Designing a minibinder against a surface-adhesin E family protein

How does a small protein grip a surface that mixes grease with charge? This site, on a surface-adhesin E family protein from Methylopumilus, sets hydrophobic side chains among acidic and basic ones. A binder must cover the former without stranding the latter away from water.

The target sequence is: MKKLLLITILLGLSVQSYADWTLVDKDNNNQYFVDLSAIKKEGKTIKVPAYINHNKMTKDAPYLSEGLMMEFDCKHNQLRIVFIAPYKKHDLEGEPDDSMRIDDAKWMKSGNKGLGAMFNKACKV

The 65-residue starting binder is: MEPLTFPVTFRSADGRRELHVIVSVDARGEPRIVRADGDDDDPEYAAERAEELARVLVRLASYVQ

Computed backbone of the complex, before any changes:
Amino acid sequence: MKKLLLITILLGLSVQSYADWTLVDKDNNNQYFVDLSAIKKEGKTIKVPAYINHNKMTKDAPYLSEGLMMEFDCKHNQLRIVFIAPYKKHDLEGEPDDSMRIDDAKWMKSGNKGLGAMFNKACKV
Amino acid sequence: MEPLTFPVTFRSADGRRELHVIVSVDARGEPRIVRADGDDDDPEYAAERAEELARVLVRLASYVQ
């Protein structure tokens, strides 16, 4: 079992105090992780803890990781972000600059890379 | 034609802070942040945070492909 030192953002999401991160995709600058052990079914959708590492900061987004709660509509091939917490360090280390829910987040069509890879893994596609 | 706009509300866990953003998507499908403000004792700081969070969200949304 991987140690969970990064639960502060997802505190209300984990009863066990541990996350089990799975790397589902990477590209030149980013690595994408989901916790498949913490999927919560919420009616016709699922909520899935996730995070992204960035190899380096940018001027417009000076963060090295973001903790996320993803919501997936597996039937309609749609996803959205319903919680975000950006960190100045990789792997959700330290304290986030913010920890925010996103009310009425807009649905997006899923794809095959990045956030879409999270969707594919969680929805078993 | 008019650009497609939609609101985004960020809300803290305790419900005491709200940050509001209006995102506009142009004819080419490129998102822009039109307005950012917050319900906070320091409204300029809240607007700055709302804009920064919205930029992060827009970037992450671009990773759906």

At the outset, the binder's first strand pairs with target R101 and D103, its helix lies across target I81, I84 and P86, and its tail reaches target L79 and L115. All structures and effects here come from comparing computed predictions, and none is measured.

What happens with V56R, in the binder's helix? The modelled interaction gets weaker. Valine rests against target A61, Y63, E66 and I84. Arginine gains a salt bridge to E66 and a hydrogen bond to H54, but the pose shifts, and these bonds apparently fail to repay the lost hydrophobic contact.

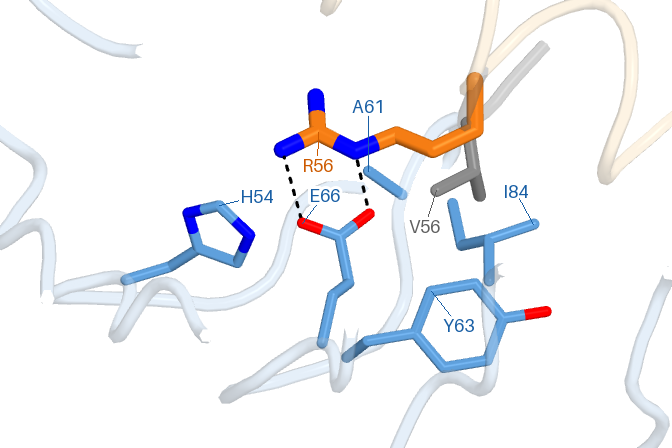
V56R is shown near target H54, E66 and I84, with the old side chain gray, the new one orange and target residues blue. The close-ups each come from a single predicted structure, whose polar contacts are dashed; the text goes by what most predictions agree on, which may be fewer bonds.

How does the starting design take F6Y/R11E/R55V? The modelled interaction gets much weaker, with no reliable pose. Binder F6 originally touches target K106, R55 grazes D60, and R11 forms a salt bridge with D103. Reversing that charge could cause repulsion, though the changes cannot be separated.

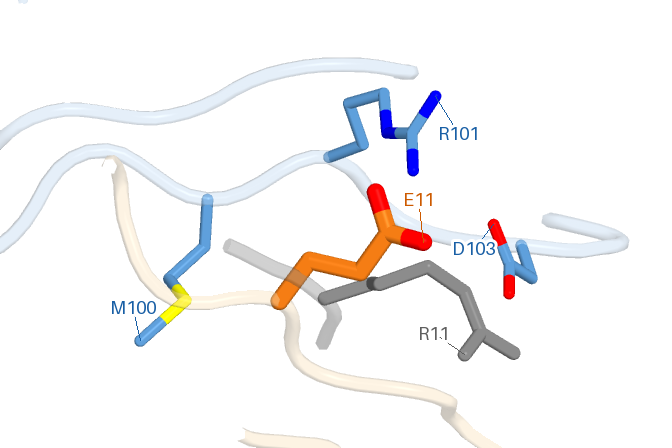
R11E is overlaid on the earlier pose, near target M100, R101 and D103.

What about R11E/V56R? The predicted interaction weakens sharply, and no trustworthy placement emerges. V56R alone costs less, so glutamate seems to add harm, perhaps by facing target D103 with a like charge.

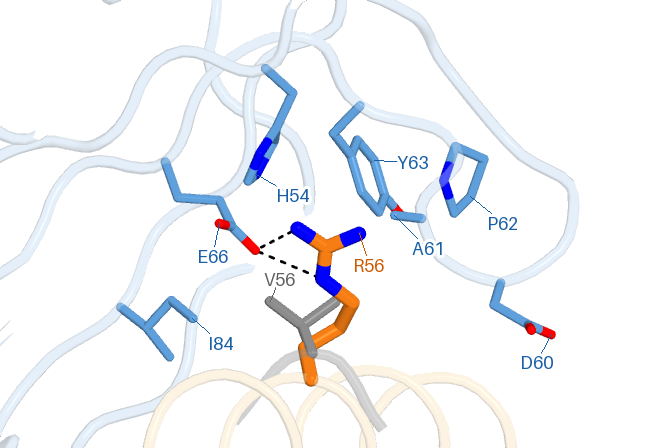
V56R is shown with target H54, Y63, E66 and I84.

What does R17M/R55Y do? It greatly weakens the modelled interaction, leaving the pose uncertain. Binder R17, on the second strand, lies against target M100 and forms a salt bridge with D98. Methionine cannot keep that bridge, although the bulky ring at helix position 55 may also matter.

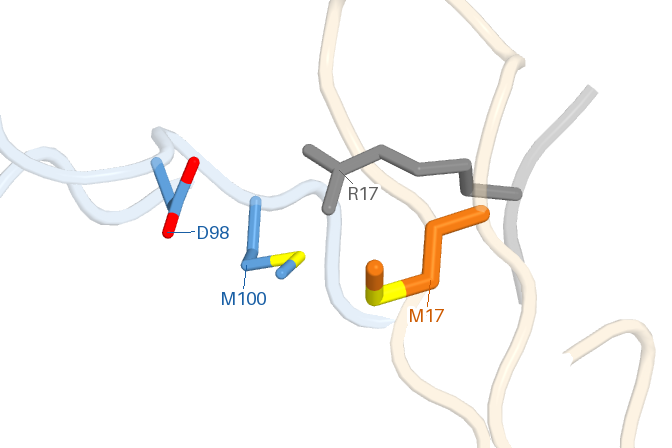
R17M is shown beside target D98 and M100.

And G29L, in the third strand? The modelled interaction gets weaker. Neither residue touches the target consistently, and binder L53 even gains contact with target M100, so the contacts do not explain the loss.

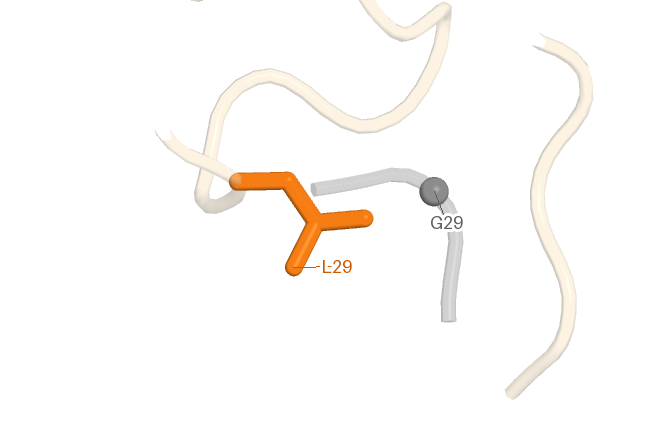
G29L is shown with the old binder overlaid on the new pose and no target residue near enough to draw.

How does E52T fare in the helix? The predicted interaction weakens. Glutamate lies against target P62 and Y63 and hydrogen-bonds to the tyrosine, which the shorter threonine only brushes. That reach seems worth having, even near acidic target D97.

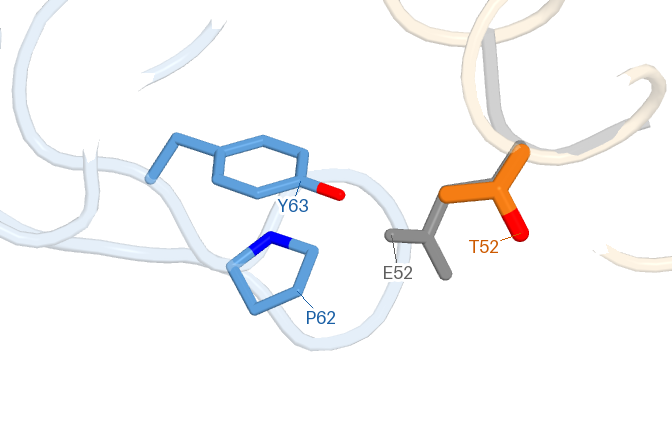
E52T is shown next to target P62 and Y63.

What follows from L60F? The modelled interaction becomes far weaker, with no dependable pose. This helix leucine nestles among target E66, L68 and I81. Phenylalanine is also hydrophobic, so the likely trouble is fitting a broad, rigid ring there.

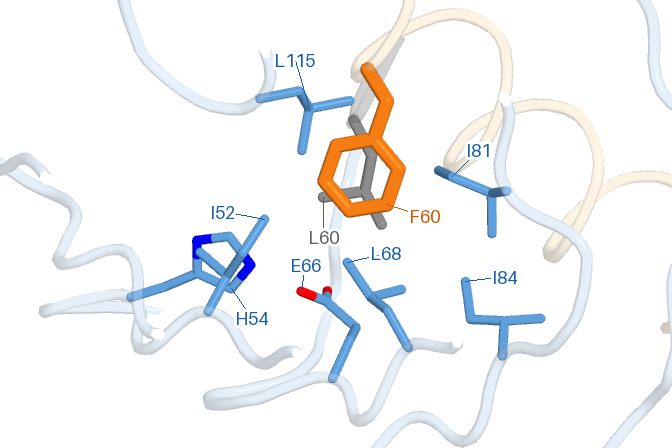
L60F is shown among target E66, L68 and I81.

What of R49P/V64L? The result is a much weaker predicted interaction and an unresolved pose. Binder R49 bonds to target Y63 and D98, while V64 in the tail touches L79 and S110. Proline removes those bonds and may disturb the helix, so leucine cannot be judged separately.

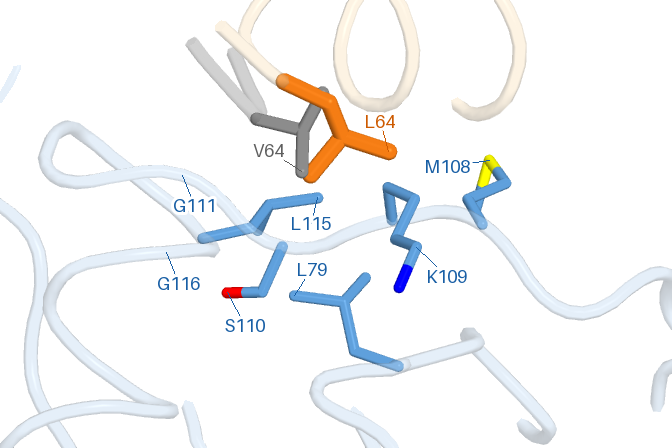
V64L is shown near target L79, S110 and L115.

Where does T9K/Y63E lead? The modelled interaction weakens greatly, and the binder has no convincing position. Binder T9 pairs with the backbone of target D103, and binder Y63 rests on target N30 and Y32. Trading that ring for a charge may be costly, but lysine could contribute too.

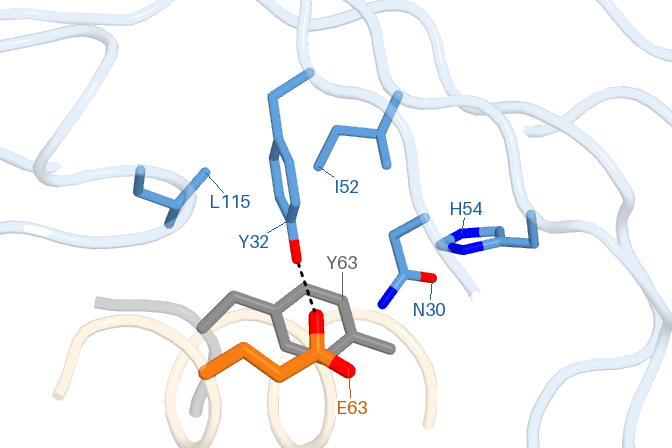
Binder Y63E is shown with target N30, Y32 and L115.

How about F6V/T9K/L57S? Again the predicted interaction is far weaker, without a reliable pose. Besides altering the strand that meets target K106 and D103, this mutant puts a small polar serine where leucine covers target I81 and I102. Lost hydrophobic burial is one plausible cause.

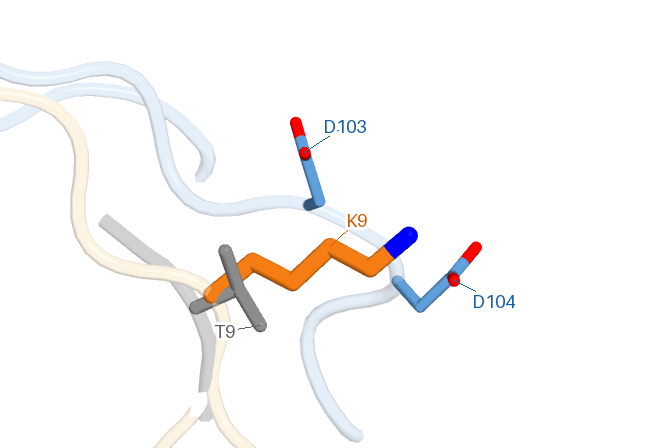
T9K is overlaid on the earlier pose, beside target D103 and D104.

What does S12W bring to the first strand? A weaker modelled interaction. Serine touches target M100, whereas tryptophan lies against D98, and binder F10 loses I84 and M100. The large ring may be a poor match for its acidic neighbour.

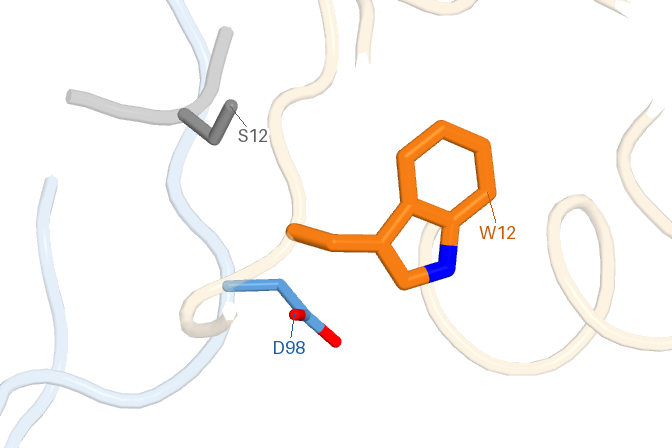
S12W is shown beside target D98, with the old binder overlaid on the new pose.

What comes of R49I/Y63S/V64Q? The modelled interaction gets much weaker, and its geometry is uncertain. The binder gives up the charge that pairs with target D98, the ring on Y32 and a nonpolar side chain at L79. Any of these losses could matter.

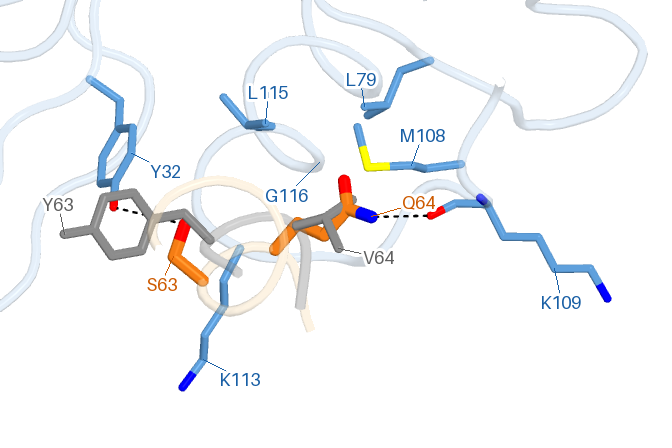
Binder V64Q and Y63S are shown near target Y32, L79 and L115.

And R59Y, in the helix? The predicted interaction weakens. Arginine hydrogen-bonds to target H54 and forms a salt bridge with E66, while tyrosine merely leans on D60 and A61. Charge appears more useful here than a ring.

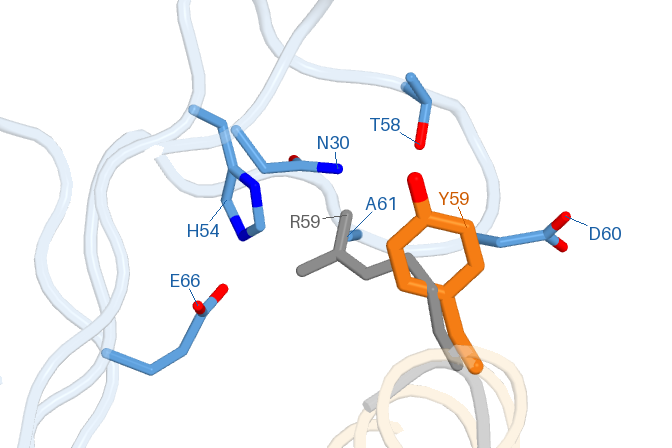
R59Y is shown with target H54, D60, A61 and E66.

What does V64Q do alone? It weakens the modelled interaction. Glutamine keeps target L79 and reaches L115, but loses S110 and the backbone bond to G111, while binder R59 lets go of target H54. A polar amide probably suits these leucines poorly.

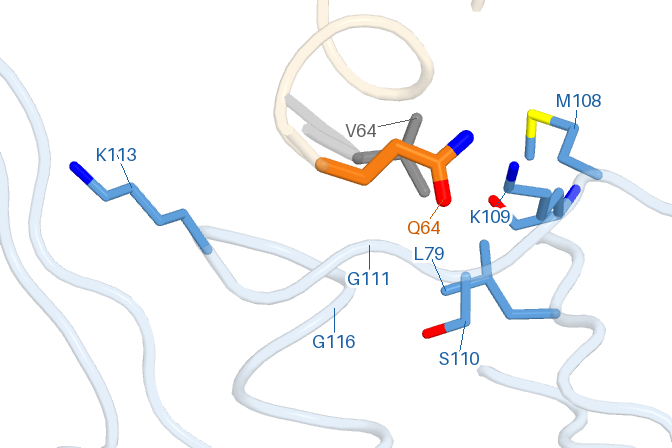
V64Q is shown near target L79, S110 and G111.

What happens with V8A/A13G? The modelled interaction gets stronger, and this mutant replaces the start as the best design so far. Binder V8 only grazes target I102, and A13 only grazes S99. Now A8 sits on M100, and G13, in the loop, makes backbone hydrogen bonds with D97 and D98.

The strand pairing also slides, so that binder P7 replaces T9 opposite target D103, and R11 pairs with S99. A similar slide occurs in weaker mutants such as E52T, so it is not sufficient alone. A small side chain and a flexible glycine may help the strand settle, though neither is tested separately.

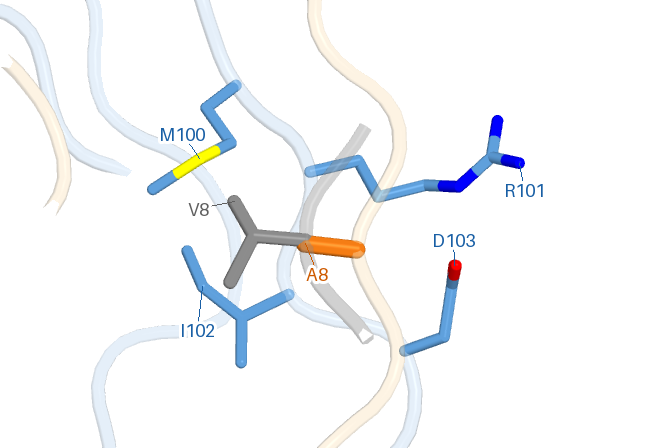
V8A is shown near target M100 and I102, with the old binder overlaid on the new pose.

What does R11Y do on this background? It strengthens the predicted interaction and is carried forward. Arginine offers only its backbone pairing with target S99. Tyrosine keeps that, hydrogen-bonds to target R101 and touches target L6, while binder L57 gains target M100. A neutral polar ring plausibly suits R101 better than another positive charge.

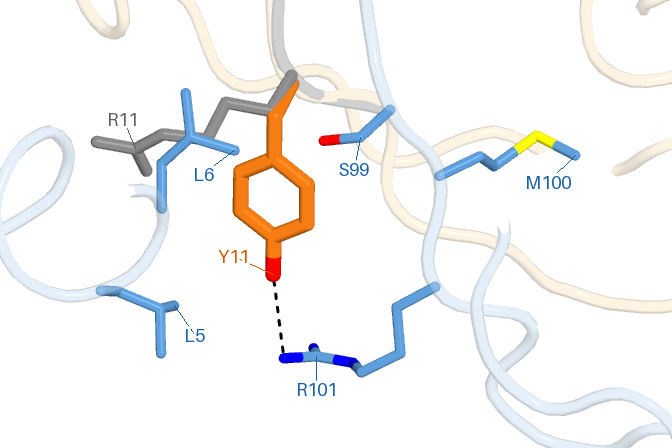
R11Y is shown with target L6, S99 and R101.

What if that position then takes Y11E? The modelled interaction gets weaker, so tyrosine stays. Glutamate retains the pairing with target S99 but loses L6 and R101. Although opposite in charge to R101, it forms no salt bridge, which suggests that shape and reach matter more here.

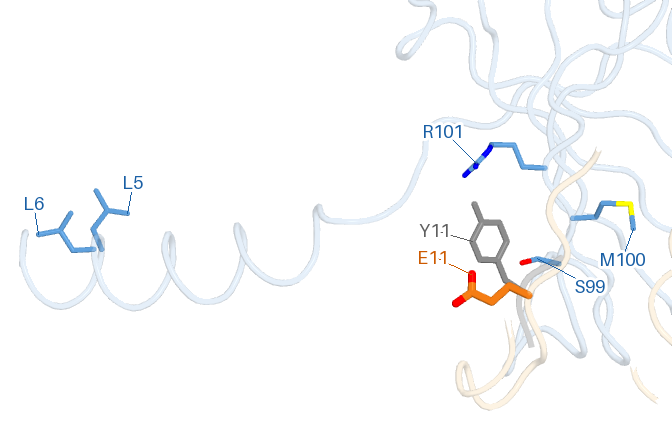
Y11E is shown with target L6, S99 and R101.

How does the best design so far respond to P7K/V64I/Q65N? The modelled interaction gets stronger, and these changes are kept. Binder K7 preserves the pairing with target D103 and adds a backbone hydrogen bond to D104, plausibly because lysine has the backbone NH that proline lacks. Position 64 keeps target L79 and trades M108 for S110 and L115. N65 loses glutamine's backbone bonds to G111 and N112 and just brushes K113. The gain belongs to the set as a whole.

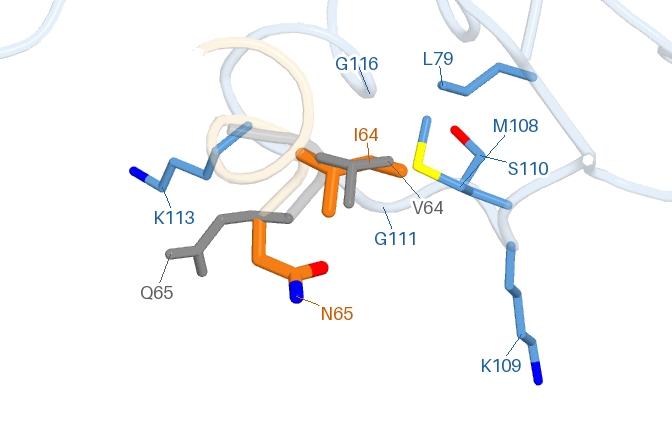
V64I and Q65N are shown near target L79, M108, S110 and K113.

The best design overall carries P7K/V8A/R11Y/A13G/V64I/Q65N. Its interface is predicted with confidence, and its modelled interaction is far stronger than that of the start.

Its sequence is: MEPLTFKATFYSGDGRRELHVIVSVDARGEPRIVRADGDDDDPEYAAERAEELARVLVRLASYIN

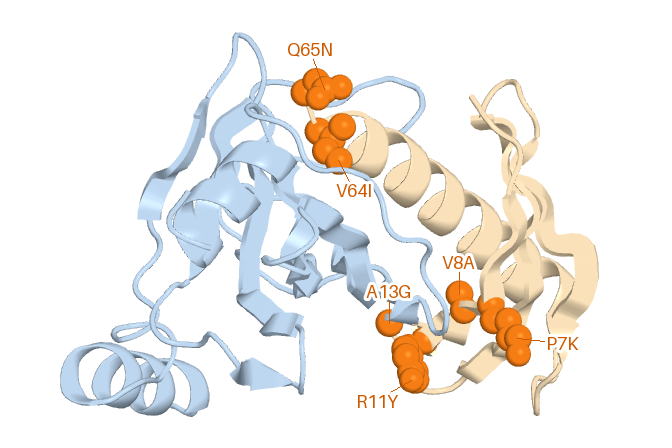
The final complex is shown with the target pale blue, the binder pale orange and side chains that differ from the start as orange spheres.

So what does this target want? The predictions favor a binder strand whose backbone pairs along target D97 to D104, with small residues at binder positions 8 and 13 and tyrosine at 11 to reach target R101. They favor aliphatic side chains at helix positions 53, 56, 57 and 60, over the surface formed by target E66, I81, I84, M100 and I102. Around that core, the best design keeps binder R49 against target D98, E52 against target Y63, and R59 beside target A61. In the tail, it uses an aromatic ring at 63 for target N30 and Y32, and a branched hydrophobic residue at 64 for target L79 and L115.

The predictions argue against large rings at binder positions 12, 59 and 60, arginine at 56, glutamate at 11, threonine at 52, glutamine at 64 and leucine at 29.